User: What chemical problem does this site on CyaY, a bacterial iron-sulfur cluster assembly protein, pose?

Target: MNPSEFDSLADAMMERIARAVEESGADCDCEPKDAGVLELEFADGSRIVVNRHSAAREIWVAARSGGYHFRWNGSGWVDTRGGGELLAALSKLVSEQSNRAVVLR

Starting nanobody: QVQLVETGGGLVQAGGSLRLSCAASGNTSSIFRMGWYRQAPGKQRELVAAITSGGRTKYADSVQGRFTISRDNAKNAVYLQMNSLTPEDTAVYFCNARKYITGGYFGKVEYWGQGTQVTVSS

Here is the predicted structure of the unmutated complex.
């Protein structure tokens, strides 16, 4: 994947994540930050940070439970260690940190 | 590309109520948050209340329980019901809207109204 393709796909995925969080009704503040970072802040003060990492060509997610890395496989963003899809993984992480069932679409 | 127009400001006695309105026009399709900020003389502009497209609300501690933000999606409008007003609430109140932007890197852009004066007399 060339840098231009990564930038386009990652930019689209970041917007999709932000819209999905806002539309889900999750009890968190969703804020775009500098340099392609998205921060979710939960009522208990915990955070999830979604960051694009251009050199690695990955999207990185830092949550209370740990760090997760996702790479484009031609059809979706999948966990580099377990093969799970990014929005499904984020749904689980957001559900854990908000203490309610949340589905991100 | 987004225009915000505030109405409803004015003079009110302490303990009274006011309702502010803000109408958004133009390219409103990517607005994800609207809200109210205020600026008193000699002070920094501060958030009063915000509401997301999904209906989630946030309030400054100083107005919690006294002010209520609401949204009319059909009219692209937000409202601020202000009850139990005190002289410390005297300020210019600004409507704010946030839109997502793309086409380089993911981010946001903000739009502001011209403001409406609220004055609370003792």
């Amino acid at each position: 994947m060339n840098p231009s393709e990564f930038d386009s796909l990652a930019d689209a995925m970041m917007e999709r994540i932000a819209r999905a969080v806002e539309e889900s009704g999750a009890d968190c503040d969703c804020e775009p930050k500098d340099a392609g970072v998205l921060e979710l802040e939960f009522a208990d003060g915990s955070r999830i940070v979604v960051n694009r990492h251009s050199a690695a060509r990955e999207i990185w997610v830092a949550a209370r439970s740990g760090g997760y890395h996702f790479r484009w496989n031609g059809s979706g963003w999948v966990d580099t260690r377990g093969g799970g899809e990014l929005l499904a993984a984020l749904s689980k992480l957001v559900s854990e940190q908000s203490n309610r069932a949340v589905v991100l679409r | 590309q987004v225009q915000l127009v505030e109405t409803g400001g004015g003079l009110v006695q302490a303990g009274g109520s006011l309702r502010l309105s803000c109408a958004a026009s133009g390219n409103t399709s990517s607005i994800f948050r609207m809200g109210w900020y205020r600026q008193a003389p000699g002070k920094q502009r501060e958030l009063v209340a915000a509401i997301t497209s999904g209906g989630r609300t946030k309030y400054a501690d100083s107005v919690q329980g006294r002010f209520t933000i609401s949204r009319d999606n059909a009219k692209n409008a937000v409202y601020l019901q202000m009850n139990s007003l005190t002289p410390e609430d005297t300020a210019v109140y600004f409507c704010n809207a946030r839109k997502y932007i793309t086409g380089g890197y993911f981010g946001k852009v903000e739009y502001w109204g011209q403001g409406t004066q609220v004055t609370v007399s003792s």

Reply: It mixes many aspartates and glutamates with a few nonpolar side chains, so a binder must cover greasy surface without stranding charges away from water. All structures and binding effects here are computed, not measured. Numbering runs sequentially along each chain, without an antibody scheme. Swaps are in the binder; three-letter names mean target residues unless marked otherwise.

User: Would arginine 56 to lysine, in CDR2, improve binding? The arginine lies against Asp27 and Cys28, salt-bridges Asp27 and Asp29, and hydrogen-bonds to Cys28's backbone.

Reply: No, it's predicted to be a lateral change, so the start remains the working design. Lysine keeps only the backbone bond, suggesting those salt bridges add little.

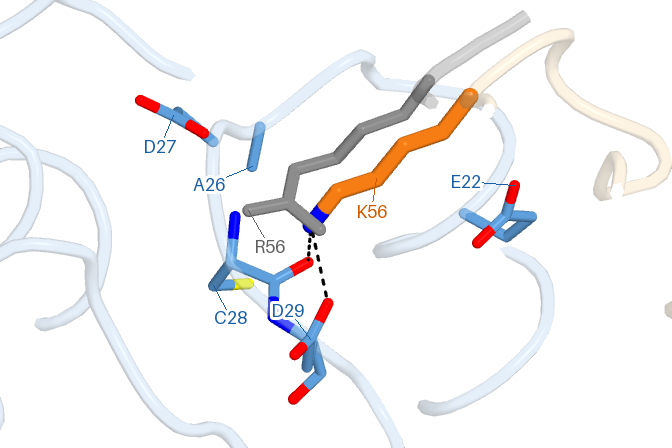
Arginine 56 to lysine near Asp27, Cys28 and Asp29, with the old side chain gray, the new orange and the target blue. Dashes in these pictures mark polar contacts in a single prediction; the discussion ignores those that don't recur across predictions.

User: Which way would binding move with phenylalanine 106 to asparagine, in CDR3? The ring contacts Met14, Glu15, Pro32 and Leu38; its backbone bonds to Asp11.

Reply: Sharply downward, the prediction says. The mutant finds no reliable placement, probably because a small polar amide cannot cover this nonpolar patch.

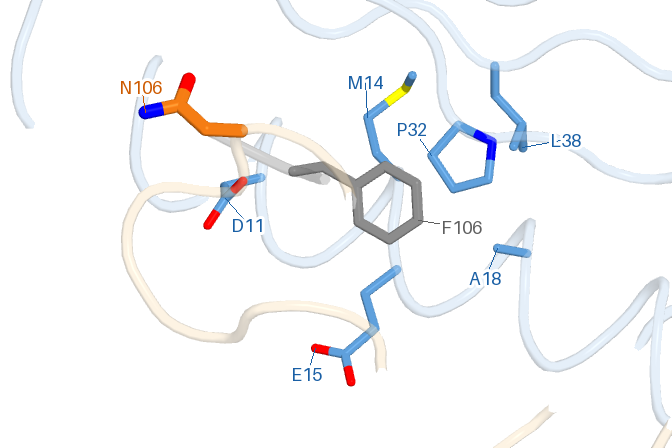
Phenylalanine 106 to asparagine, overlaid on the earlier pose near Met14, Pro32 and Leu38.

User: Is glycine 103 to arginine positive, negative or null for affinity? The glycine's backbone hydrogen-bonds to Asp11.

Reply: Null, as modelled, so glycine stays. Arginine finds no lasting partner despite the nearby acid, and the lost bond seems dispensable.

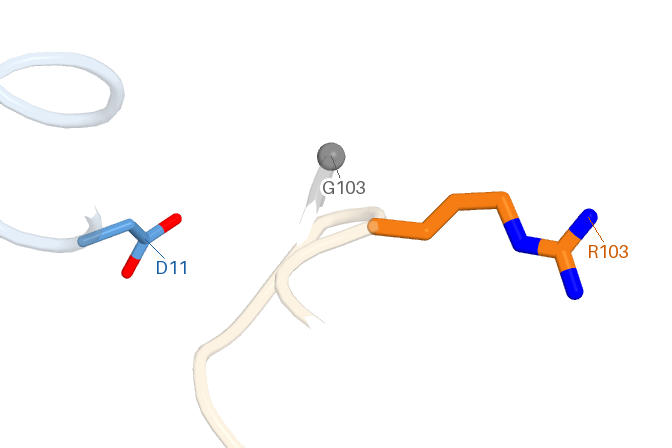
Glycine 103 to arginine near Asp11.

User: Would tyrosine 100 to isoleucine plus tyrosine 105 to asparagine help? The first touches Ala18, Arg19 and Pro32, the second Ala35.

Reply: No, a predicted setback. Isoleucine contacts Glu15 instead, asparagine grazes Asp11 and Arg52, and binder Phe106 adds Gly36. Losing the ring at 100 may be responsible, but the swaps aren't separated.

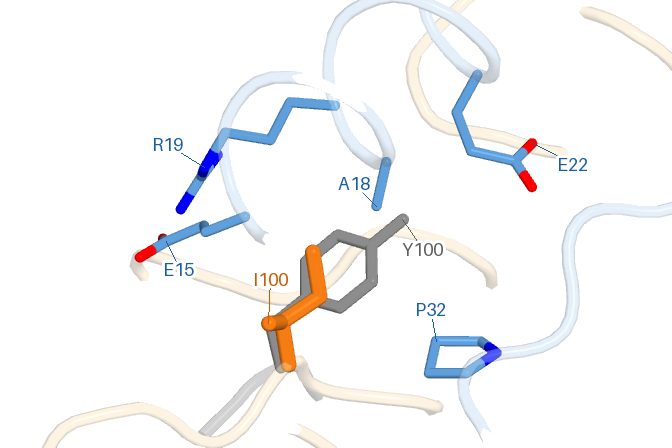
Tyrosine 100 to isoleucine near Glu15, Ala18, Arg19 and Pro32.

User: Where does binding go with tyrosine 105 to proline alone, replacing the ring beside Ala35?

Reply: Upward, by prediction, making this the working design. Proline only brushes Asp11, while binder Thr52 loses Glu22 and binder Thr102 and Gly103 lose Asp11. These contacts don't explain the gain; perhaps proline stiffens CDR3 usefully.

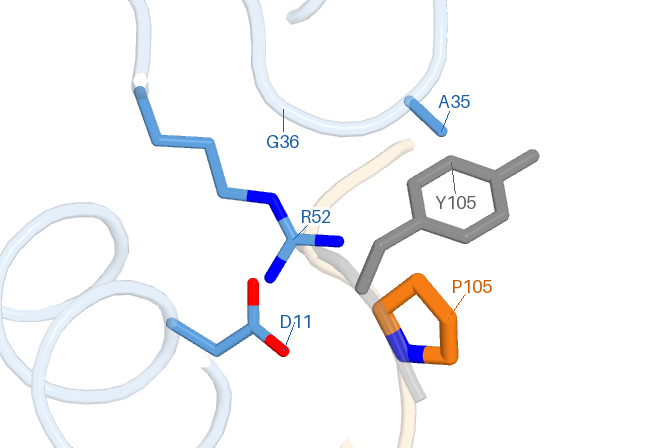
Tyrosine 105 to proline near Asp11 and Ala35.

User: How does arginine 56 to histidine rate? Arginine still contacts Asp27 and Cys28, with a salt bridge to Asp27 and a bond to Cys28's backbone.

Reply: Negative for predicted affinity. Histidine hydrogen-bonds to Asp27 and touches Cys28 and Asp29. It may be too short for the backbone bond that both arginine and lysine make.

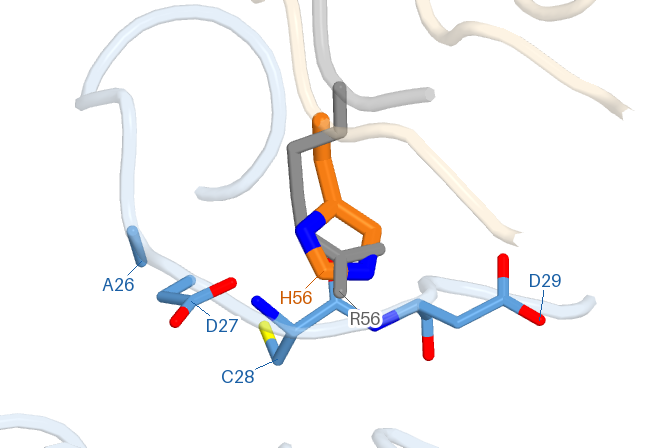
Arginine 56 to histidine near Asp27, Cys28 and Asp29.

User: Would trading those same contacts through arginine 56 to tyrosine improve things?

Reply: Yes, a predicted improvement, and it joins the working design. Tyrosine lies across Asp27, Cys28, Asp29 and Ala43, bonding to Ala43's backbone. Binder Arg33 gains salt bridges to Asp29 and Glu31, and binder Phe32 meets Glu31. The longer ring plausibly supplies both broad packing and a backbone bond.

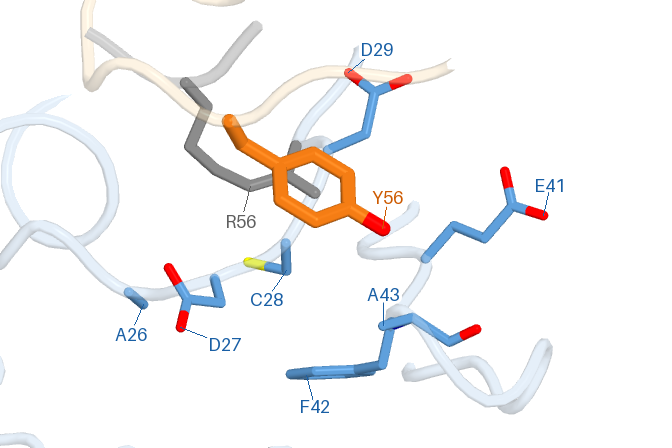
Arginine 56 to tyrosine near Asp27, Asp29 and Ala43.

User: Suppose CDR1 acquires arginine 33 to tyrosine, replacing the partner of Asp29 and Glu31. Which direction?

Reply: Steeply downward in the model. Tyrosine makes no persistent contact, binder Phe32 loses Glu31, and binder Lys58 loses Asp29 and Glu41. A neutral ring presumably cannot hold two carboxylates as arginine does.

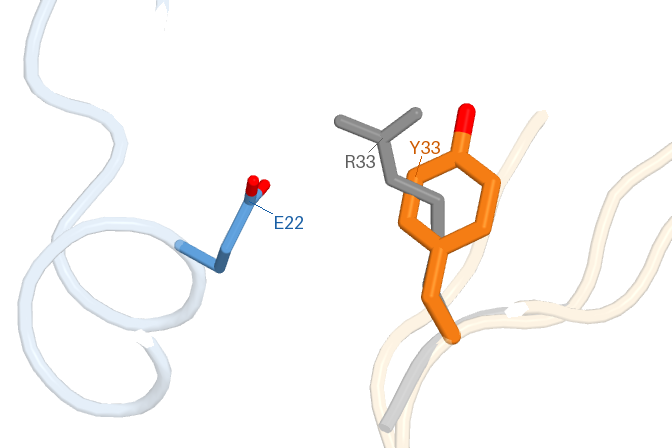
Arginine 33 to tyrosine with Glu22, the old binder overlaid on the new pose.

User: Rate serine 53 to arginine with tyrosine 56 to arginine. Serine touches and hydrogen-bonds to Glu22; tyrosine spans Asp27 through Asp29 and Ala43.

Reply: Negative, as computed. Binder Arg53 hardly reaches Glu22. Binder Arg56 pairs with Asp29, but binder Arg33 and Lys58 lose their bridges to it, so the cations may be competing. Either swap could contribute.

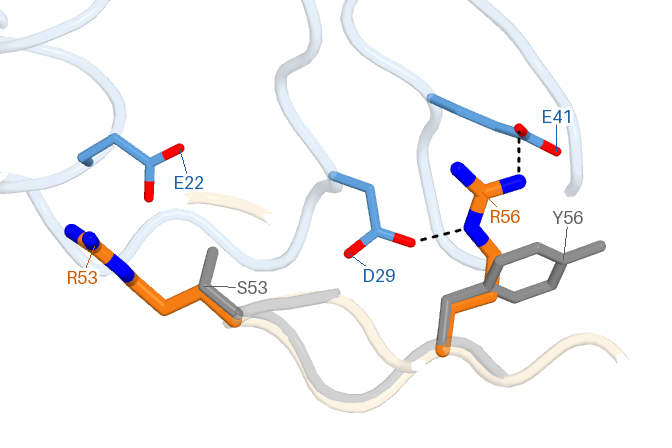
Serine 53 and tyrosine 56 to arginine near Glu22, Asp29 and Glu41, the old binder overlaid on the new pose.

User: Would tyrosine 100 to glutamine be an upgrade? The ring now rests on Ala18 and Pro32.

Reply: No, a large predicted setback, with no dependable pose. A flexible amide probably cannot replace a broad ring against these nonpolar residues, consistent with the earlier isoleucine mutant.

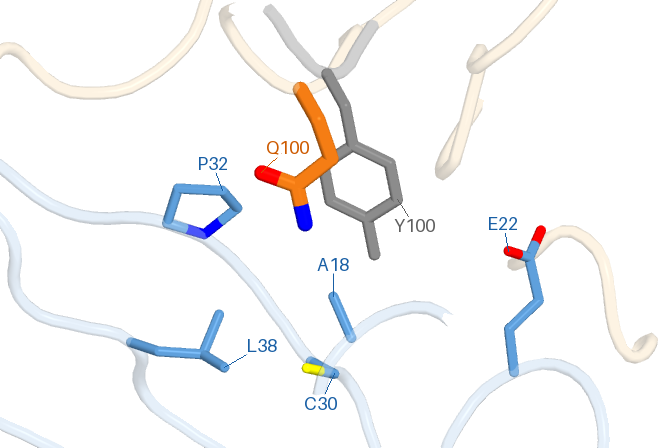
Tyrosine 100 to glutamine, overlaid on the earlier pose near Ala18 and Pro32.

User: Where would proline 105 to histidine take binding? Proline just skims Asp11.

Reply: Probably nowhere; the prediction stays flat and proline remains. Histidine hydrogen-bonds to Asp11 while binder Phe106 loses its packing there, possibly an even trade. Proline's rigidity therefore seems not to be essential.

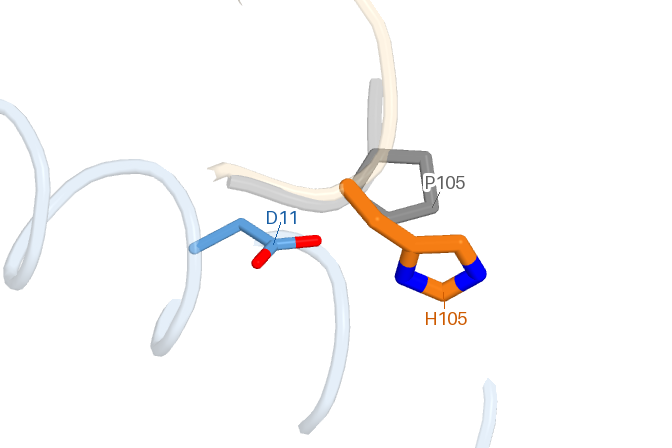
Proline 105 to histidine near Asp11.

User: Your rating for threonine 52 to asparagine plus phenylalanine 106 to lysine? Threonine touches Asp29; phenylalanine covers Asp11, Met14, Glu15, Ala18 and Pro32.

Reply: Strongly negative, by prediction. Asparagine bonds to Cys28's backbone, and lysine salt-bridges Asp11 but leaves the nonpolar patch. Binder Ser53's bond to Glu22 goes, as does packing by binder Lys58 and Arg98. Losing the ring is the likelier cause, given the earlier asparagine at 106, though it isn't isolated here.

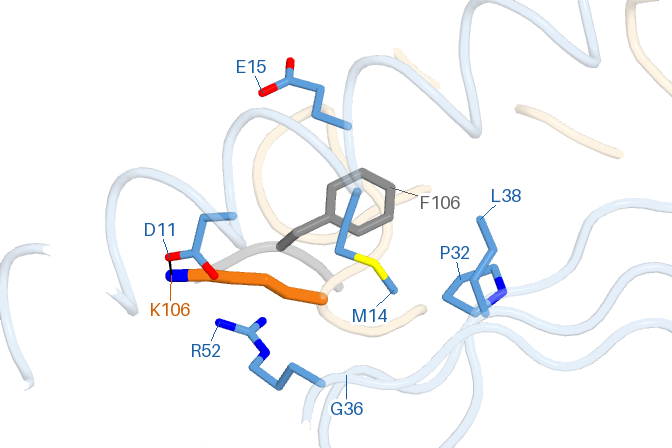
Phenylalanine 106 to lysine near Asp11, Met14 and Pro32.

User: Would serine 30 to lysine with glycine 107 to serine do better? Serine 30 currently has no stable contact, and the glycine grazes Pro32.

Reply: Yes, a predicted improvement, and both enter the working design. Lysine finds no regular partner, the new serine also grazes Pro32, and binder Phe106 loses its packing against Asp11. The contacts offer no explanation, and neither swap can take sole credit.

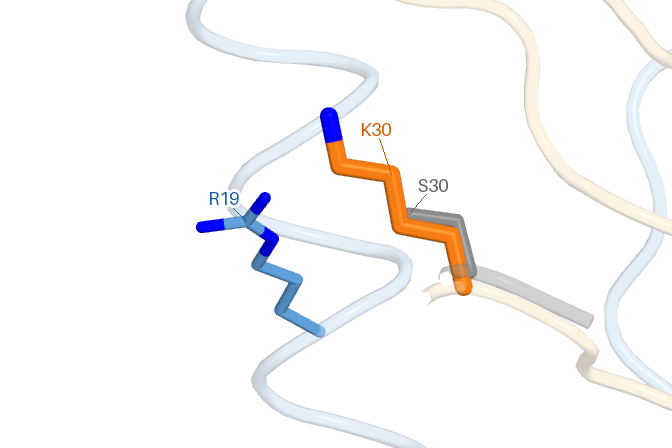
Serine 30 to lysine near Arg19.

User: Which way with serine 53 to arginine alone, replacing the hydroxyl bonded to Glu22?

Reply: Far downward, the model suggests. Arginine holds no contact, binder Phe32 loses Pro32, and binder Lys58 stops packing against Asp29. The spot probably suits a short donor, with arginine too bulky despite its complementary charge.

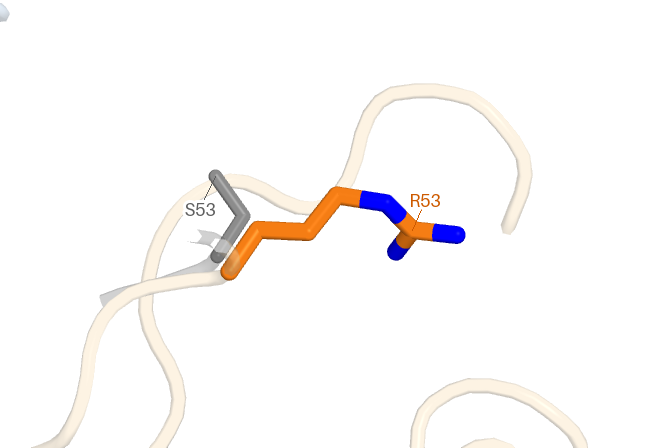
Serine 53 to arginine, the old binder overlaid on the new pose, with no target residue near enough to draw.

User: And how does tyrosine 56 to arginine rate alone? The ring still spans Asp27 through Asp29 and bonds to Ala43's backbone.

Reply: Strongly negative for computed affinity. Arginine regains its original contacts, and binder Lys30, Pro105 and Phe106 pick up Glu15, Ala35 and Asp11, respectively. But Ala43 is abandoned, binder Arg33 and Thr52 lose Asp29, and binder Ser53 loses packing on Glu22. Tyrosine seems to help seat its neighbors. Why the earlier double arginine mutant suffers less, on a different background, is unclear.

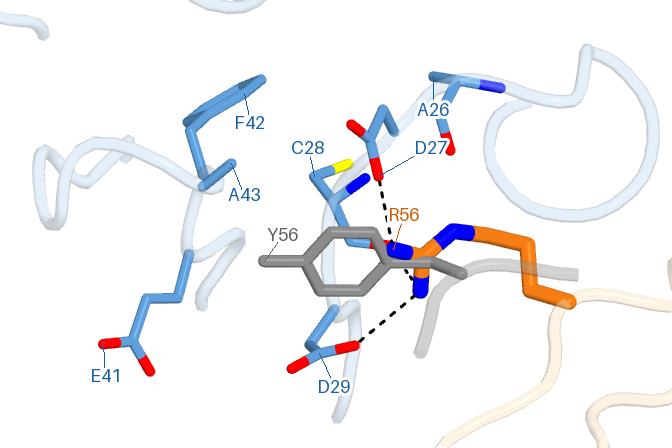
Tyrosine 56 to arginine near Asp27, Asp29 and Ala43.

User: Would phenylalanine 32 to tyrosine plus phenylalanine 106 to tyrosine help? The first touches Glu31 and Pro32, the second Met14, Glu15, Ala18 and Pro32.

Reply: No, a major predicted setback. Binder Tyr32 keeps only Pro32. Binder Tyr106 contacts Glu15, Ala18, Pro32 and Leu38, losing Met14 and the backbone bond to Asp11. An added hydroxyl may be costly to bury, but either swap could be responsible.

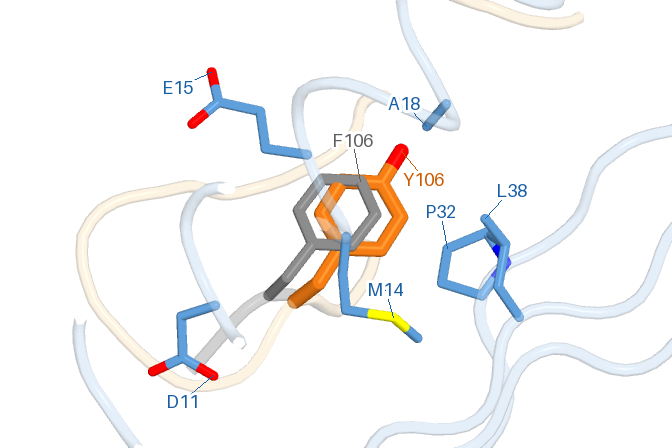
Phenylalanine 106 to tyrosine near Asp11, Met14 and Leu38.

User: Which design is best overall?

Reply: The one carrying binder Lys30, Tyr56, Pro105 and Ser107. It is predicted to bind far better than the start, with a confidently modelled interface.

Final sequence: QVQLVETGGGLVQAGGSLRLSCAASGNTSKIFRMGWYRQAPGKQRELVAAITSGGYTKYADSVQGRFTISRDNAKNAVYLQMNSLTPEDTAVYFCNARKYITGGPFSKVEYWGQGTQVTVSS

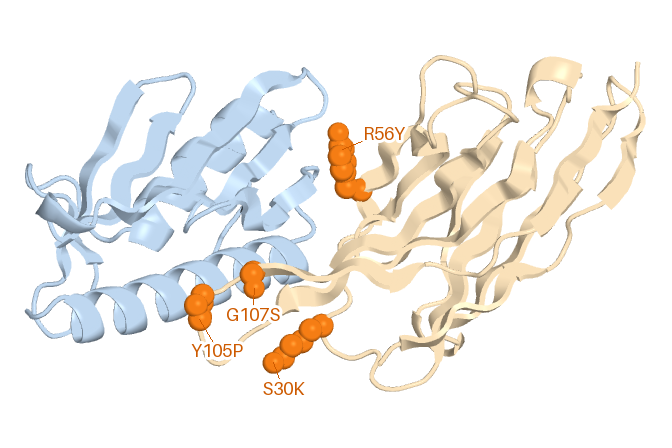
The final complex, target pale blue and binder pale orange, with changed side chains as orange spheres.

User: What does this target want from a binder?

Reply: The predictions favor rings over the nonpolar patch: binder Phe106 on Met14, Ala18 and Pro32, binder Tyr100 on Ala18 and Pro32, and binder Phe32 beside Pro32. They also favor tyrosine at 56, reaching Ala43's backbone, and a small donor like serine at 53 for Glu22.

Positive charge is favored where it has well-placed partners. Binder Arg33 bridges Asp29 and Glu31, supported by binder Lys58 at Asp29 and Glu41, and binder Arg98 and Lys108 at Glu31, though only position 33 is tested. Positions 103 and 105 appear more tolerant.

The predictions argue against polar replacements at 100 or 106, adding hydroxyls at 32 and 106 together, and putting arginine at 53 or 56 merely because acids lie nearby.